The target is a DUF5133 domain-containing protein from Streptomycetaceae.

Target sequence: MLMAHPVVLKNLIAQYEALCVLHAEEGSETVRQRMDDVAYTLCVSTGTRDLDTALAAARQQLPGARPEDGSLLTA

Starting nanobody binder, numbered sequentially along its chain: QLQLVESGGGLVQAGGSLRLSCTASGSGGNMGWFRQGPGKEREFVAYIFYFTGNTYYADSVKGRFTISRDNAKNTLYLQMNSLKSEDTAVYYCAANRDRYGDLEVWGKGTRVTVSS

All structures and effects below are computed predictions, and real binding may differ.

The first variant carries Phe51Tyr in the binder's CDR2 loop, and predicted affinity increases. Phe51 rests against the target's helical residues Asp52, Leu55 and Ala56, with its backbone hydrogen-bonded to target Arg59. Tyrosine keeps all of this, packs against Arg59 as well, and adds a hydrogen bond to Asp52. The likely benefit is a hydroxyl that reaches a polar partner while the ring still covers the nonpolar patch. Tyr51 is carried forward.

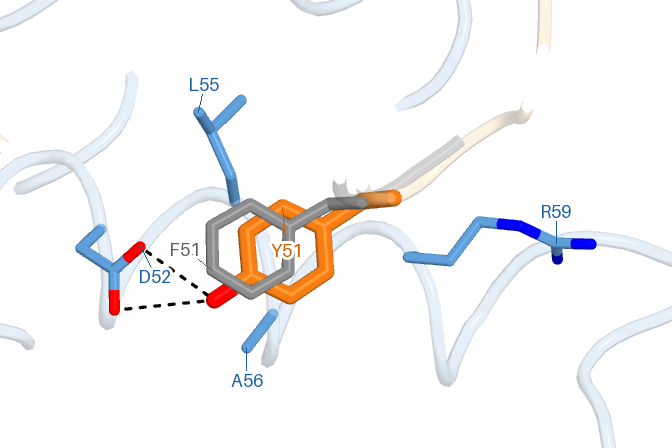
Phe51Tyr beside target Asp52, Leu55, Ala56 and Arg59, with the old side chain in gray, the new one in orange and target residues in blue. These views use one predicted model apiece and draw its polar contacts as dashes; the text follows the consensus of the predictions, so the two can differ.

Phe49Arg, at the start of the same loop, is predicted to be very harmful. Phe49 lies on a target helix, touching Tyr16, Glu17, Cys20 and Val21. With arginine the binder cannot be placed reliably, so there are no new contacts to interpret. A charged side chain probably suits this largely nonpolar surface poorly, even with Glu17 nearby.

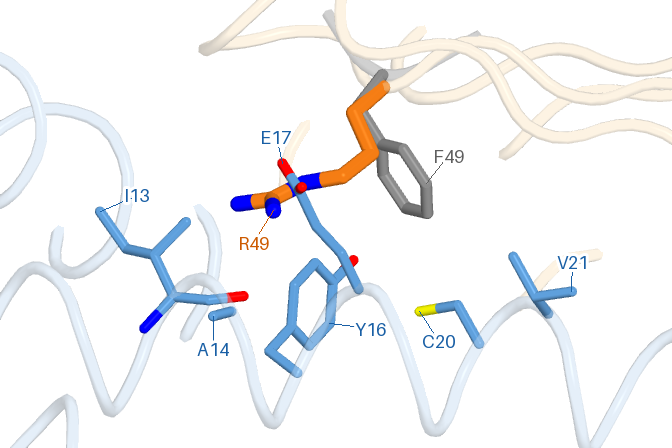
Phe49Arg laid onto the earlier design's pose, near target Tyr16, Glu17, Cys20 and Val21.

With Phe49Lys and Tyr56Arg together, predicted affinity decreases sharply. In the best design so far, binder Tyr56 hydrogen-bonds to target Glu17 and shares the Glu17 and Val21 surface with Phe49. The variant has no dependable binding geometry. Positive charges apparently cannot replace this pair of rings, although the cost of each mutation cannot be separated.

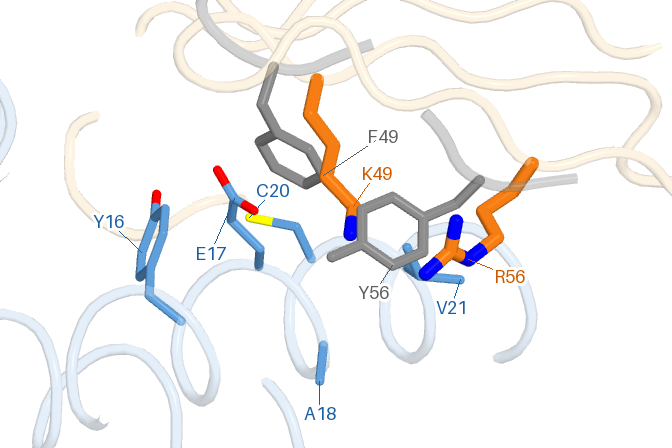
Phe49Lys and Tyr56Arg with target Tyr16, Glu17, Cys20 and Val21.

Tyr51Met lowers predicted affinity. Methionine still touches target Leu55 and Ala56, but the packing and hydrogen bonds with Asp52 and Arg59 disappear. A new hydrogen bond elsewhere, from binder Tyr100 to target Asp36, does not make up the difference. Nonpolar contact alone seems to meet only part of this site's needs, and tyrosine stays.

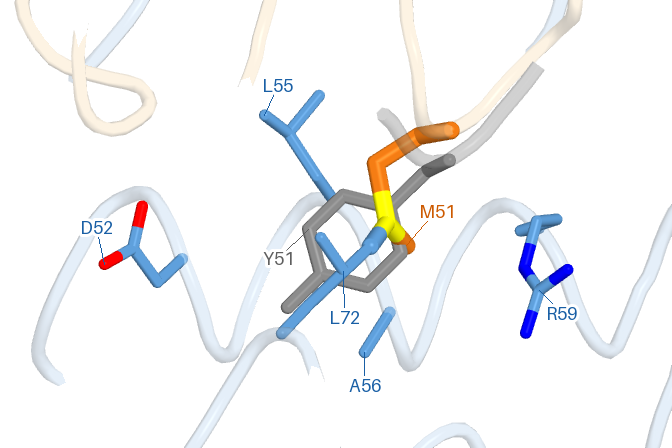
Tyr51Met with target Asp52, Leu55, Ala56 and Arg59.

Asp102Tyr, in the binder's CDR3 loop, is predicted to be helpful. The aspartate forms a salt bridge with target Arg32 and a hydrogen bond with His23. Tyrosine trades these for packing against His23, Arg32 and Met35 and a hydrogen bond to target Asp36. Elsewhere, binder Tyr47 gains contact with target Ala24, and binder Tyr51 gains a hydrogen bond to the backbone of target Asp52. Covering this patch with a broad ring appears to be worth more than pairing charges. This variant becomes the best design so far.

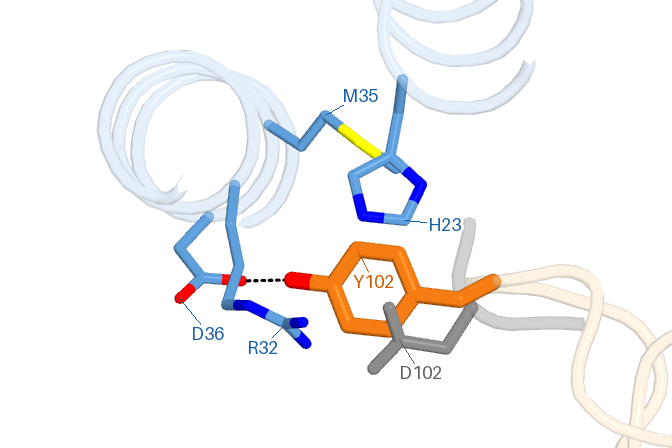
Asp102Tyr among target His23, Arg32, Met35 and Asp36.

Thr52Tyr, in CDR2, brings a large decrease in predicted affinity. The binder's small threonine hydrogen-bonds to target Glu17. Tyrosine instead reaches target Ile13, Arg59 and Leu62 and bonds to the Arg59 backbone, while the neighboring binder Tyr51 loses a hydrogen bond to target Asp52. The added bulk seems to disturb polar interactions that matter more than the new packing.

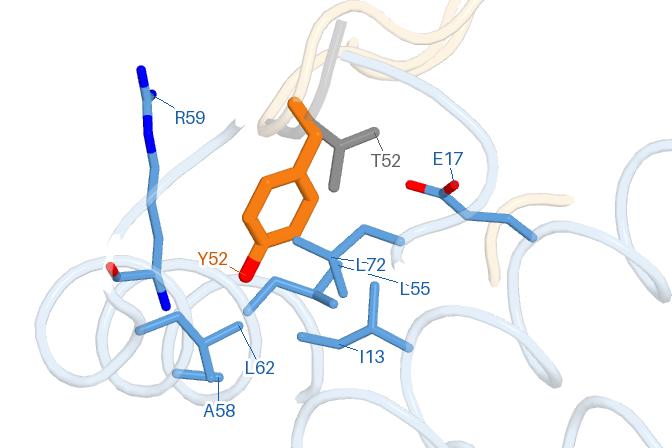
Thr52Tyr with target Ile13, Glu17, Arg59 and Leu62.

The next variant, Phe49Tyr, is predicted to be strongly harmful. It adds only a hydroxyl to the ring that lies on target Tyr16, Glu17, Cys20 and Val21, yet no trustworthy complex emerges. The site may lack either room or a partner for a polar group, which would also fit the arginine and lysine variants. The same substitution is favorable at binder position 51, where the hydroxyl has an aspartate to bond with.

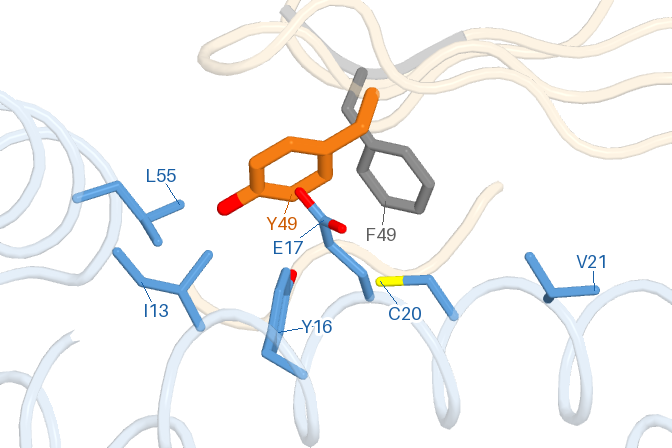
Phe49Tyr with target Tyr16, Glu17, Cys20 and Val21.

When Tyr51Leu is combined with Thr52Ser, predicted affinity decreases greatly. Serine preserves the threonine's hydrogen bond to target Glu17. Leucine touches target Leu55 and Arg59, but gives up the tyrosine's packing on Asp52 and Ala56 and its hydrogen bonds to the side chain and backbone of Asp52. Binder Phe49 also loses touch with target Tyr16, while binder Tyr102 gains a bond to the backbone of target Arg32. The contacts make leucine the likelier cause, in line with the methionine variant, but serine is not tested alone and may share the cost.

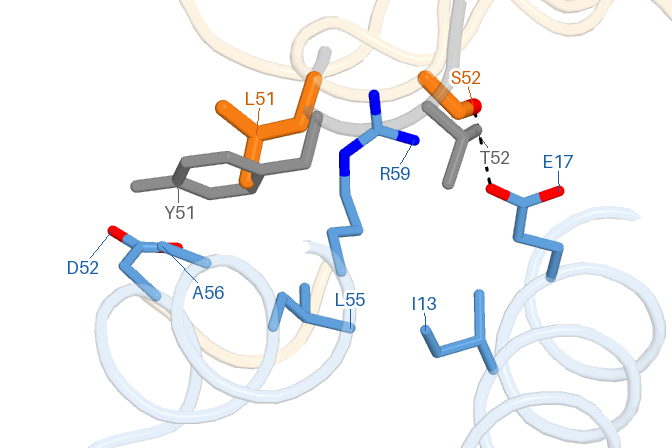
Tyr51Leu and Thr52Ser with target Glu17, Asp52, Leu55, Ala56 and Arg59.

For Asn54Leu, also in CDR2, predicted affinity falls steeply. Asn54 touches target Glu17 and hydrogen-bonds to it, joining binder Thr52 and Tyr56 around that carboxylate. Leucine is similar in size but has no side-chain donor. The variant's placement on the target is uncertain, so the missing bond is only a plausible explanation.

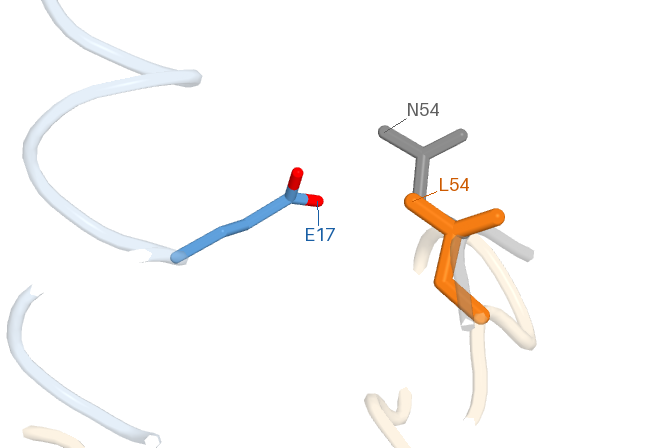
Asn54Leu beside target Glu17.

Gly101Ile and Glu104Asp, both in CDR3, are together predicted to be harmless, with no clear gain. Gly101 only grazes target Tyr16, Cys20, Met35 and Leu51, whereas isoleucine sits against Met35, Asp36, Ala39 and Leu51. Binder position 104 makes no lasting target contact, whichever acid occupies it. A salt bridge also appears between binder Arg99 and target Asp50. The contacts do not explain the lack of benefit, and neither mutation is kept.

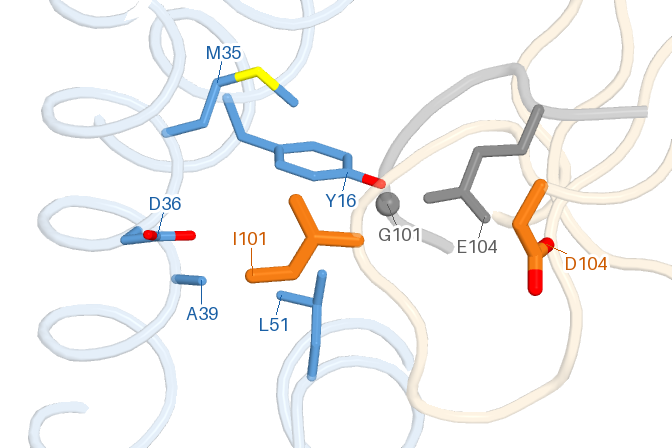
Gly101Ile and Glu104Asp, shown with target Tyr16, Met35, Asp36, Ala39 and Leu51.

Pairing Phe49Lys with Tyr56Phe is predicted to be very harmful. Lysine puts a charge where the binder's ring covers target Tyr16, Glu17, Cys20 and Val21. Phenylalanine at binder position 56 retains a ring but lacks the hydroxyl that bonds to target Glu17. The modelled complex is too uncertain to show new contacts. Every variant that replaces Phe49 fares this badly, so the lysine could account for the result, and the value of the Tyr56 hydroxyl remains open.

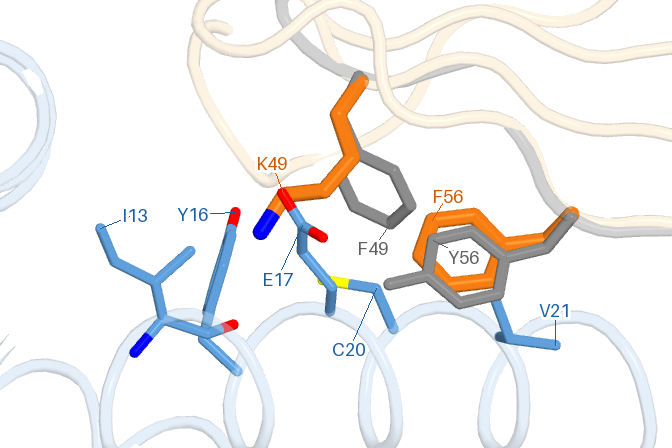
Phe49Lys and Tyr56Phe laid onto the earlier design's pose, near target Tyr16, Glu17, Cys20 and Val21.

With Tyr102Glu, predicted affinity decreases. Glutamate forms a salt bridge with target Arg32 and still lies against His23 and Arg32, but it loses the tyrosine's contact with target Met35 and its hydrogen bond to Asp36. As with the original aspartate, an acid seems to offer less here than a ring does. It covers less surface, and the negative charge of nearby target Asp36 may offset some of the attraction to Arg32.

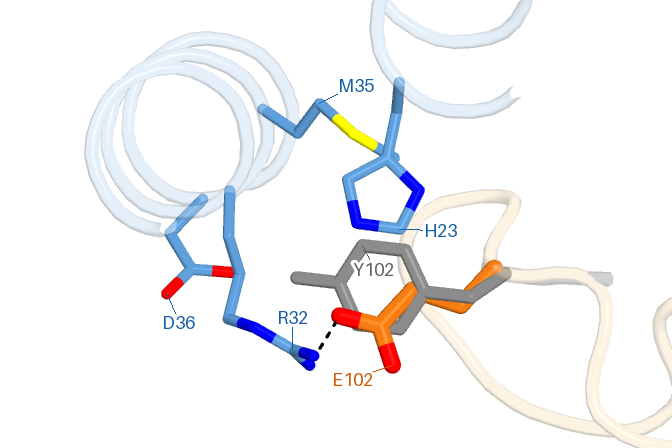
Tyr102Glu among target His23, Arg32, Met35 and Asp36.

Gly101Ile on its own leaves predicted affinity about the same. Isoleucine turns the glycine's glancing approach into packing against target Tyr16, Met35 and Leu51. There is evidently room for a side chain at this point in CDR3, but filling it does not guarantee a gain. One possibility is that a residue branched so close to the backbone strains the loop enough to cancel the new packing. Glycine remains in the best design so far.

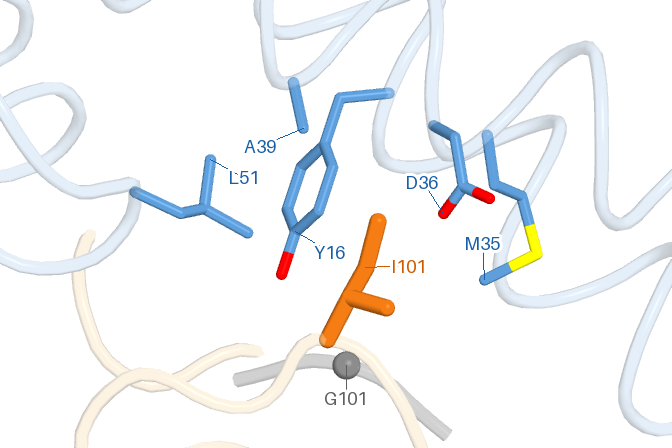
Gly101Ile with target Tyr16, Met35, Asp36, Ala39 and Leu51.

Tyr51His is predicted to be harmless, performing about as well as the best design so far. Histidine reproduces the tyrosine's hydrogen bonds to the side chain and backbone of target Asp52 and still rests on Leu55 and Ala56. It gives up packing on Asp52, while its backbone bonds to target Arg59. Set beside phenylalanine, methionine and leucine, this suggests that the site favors a flat ring able to donate a hydrogen bond. With no clear advantage to the change, Tyr51 is retained.

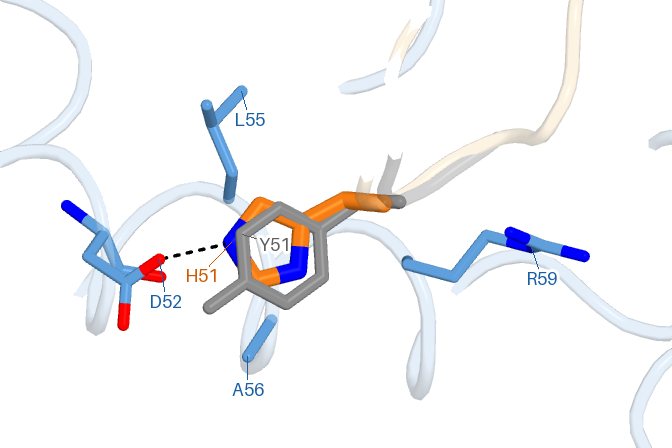
Tyr51His beside target Asp52, Leu55, Ala56 and Arg59.

Asn96Asp and Gly101Met enter CDR3 together, and predicted affinity increases. Methionine settles against target Met35, Asp36 and Leu51, in an area the glycine only skims. Binder position 96 has no persistent target contact before or after. The gain comes despite the loss of hydrogen bonds from binder Tyr51 to the backbone of target Asp52 and from binder Tyr102 to target Asp36. A flexible, unbranched methionine may fit this nonpolar spot more comfortably than isoleucine, but Asp96 could also act indirectly on the loop's shape, so the credit belongs to the pair. Both mutations are carried forward.

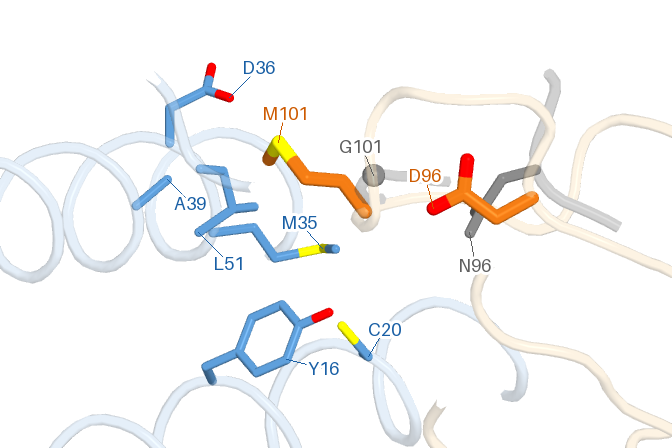
Gly101Met and Asn96Asp, shown with target Tyr16, Cys20, Met35, Asp36, Ala39 and Leu51.

Tyr102Asp restores the starting residue at that position and is predicted to be strongly harmful. Aspartate regains the salt bridge with target Arg32 at the expense of the ring's packing on His23, Arg32 and Met35. The binder also moves on the target: its Tyr47 comes away from target Cys20, Val21 and Ala24, while its Arg99 picks up contacts with target Tyr16, Asp52 and Leu55. This suggests that Tyr102 helps hold the whole binder in position as well as covering its own patch.

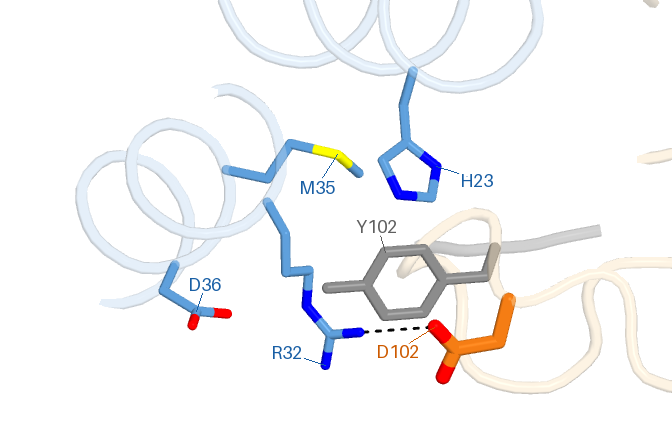
Tyr102Asp among target His23, Arg32, Met35 and Asp36.

With Gly28Thr in CDR1 and Tyr50Arg in CDR2, predicted affinity decreases sharply. Binder position 28 has no stable target contact in either form, and arginine loses only the tyrosine's faint brush with target Ser71. Even so, the binder sits differently. Its Phe44 leaves target Val21 and its Met101 leaves target Met35 and Leu51, while binder Tyr102 bonds to target Asp36 and binder Leu103 meets target Ala24. Local contacts do not explain the loss. The glycine, the tyrosine or both may support the shape of the binding loops, and neither mutation is kept.

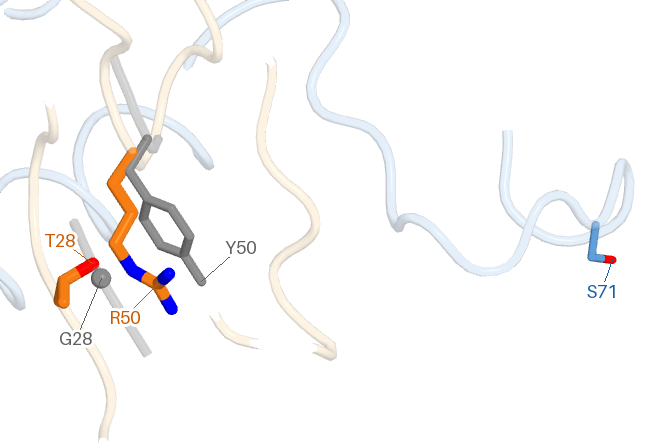
Gly28Thr and Tyr50Arg, shown with target Ser71.

The best design overall carries Phe51Tyr, Asn96Asp, Gly101Met and Asp102Tyr. Its predicted affinity is far higher than that of the starting design, and its interface is modelled with moderate confidence.

Final binder sequence: QLQLVESGGGLVQAGGSLRLSCTASGSGGNMGWFRQGPGKEREFVAYIFYYTGNTYYADSVKGRFTISRDNAKNTLYLQMNSLKSEDTAVYYCAADRDRYMYLEVWGKGTRVTVSS

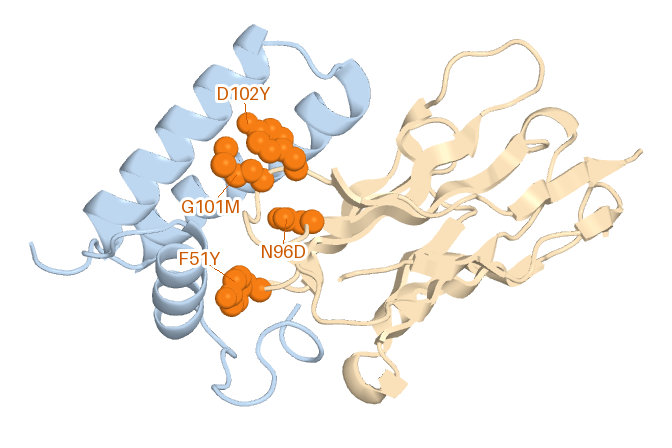
The whole final complex, with the target in pale blue, the binder in pale orange and the side chains that differ from the start as orange spheres.

The predictions favor a binder that covers the target's helices with aromatic rings and offers hydrogen-bond donors to its acids. Binder Phe49 lies on target Tyr16, Glu17, Cys20 and Val21, and appears to need a plain nonpolar ring. Binder Phe34, Phe44 and Tyr47 extend that surface toward target Ala24, while binder Asn30 and Tyr100 bond to target Tyr16, though none of these is tested by mutation. Around target Glu17, the favored arrangement is a small donor at binder position 52, asparagine at 54 and tyrosine at 56, the last of which is only changed alongside Phe49.

Binder position 51 does best with a ring that can bond to target Asp52 while covering Leu55 and Ala56, either tyrosine or histidine. At binder position 102, tyrosine spread over target His23, Arg32 and Met35 is preferred. Binder position 101 accepts a nonpolar side chain against target Met35 and Leu51, with a predicted gain only for methionine accompanied by Asp96.

On the binder, the predictions argue against a charge or hydroxyl at 49, aliphatic side chains at 51, bulk at 52, loss of the donor at 54 and acids at 102, even though those acids form a salt bridge. They also favor leaving Gly28 and Tyr50 in place, since changing the two together shifts the whole interface although they scarcely meet the target.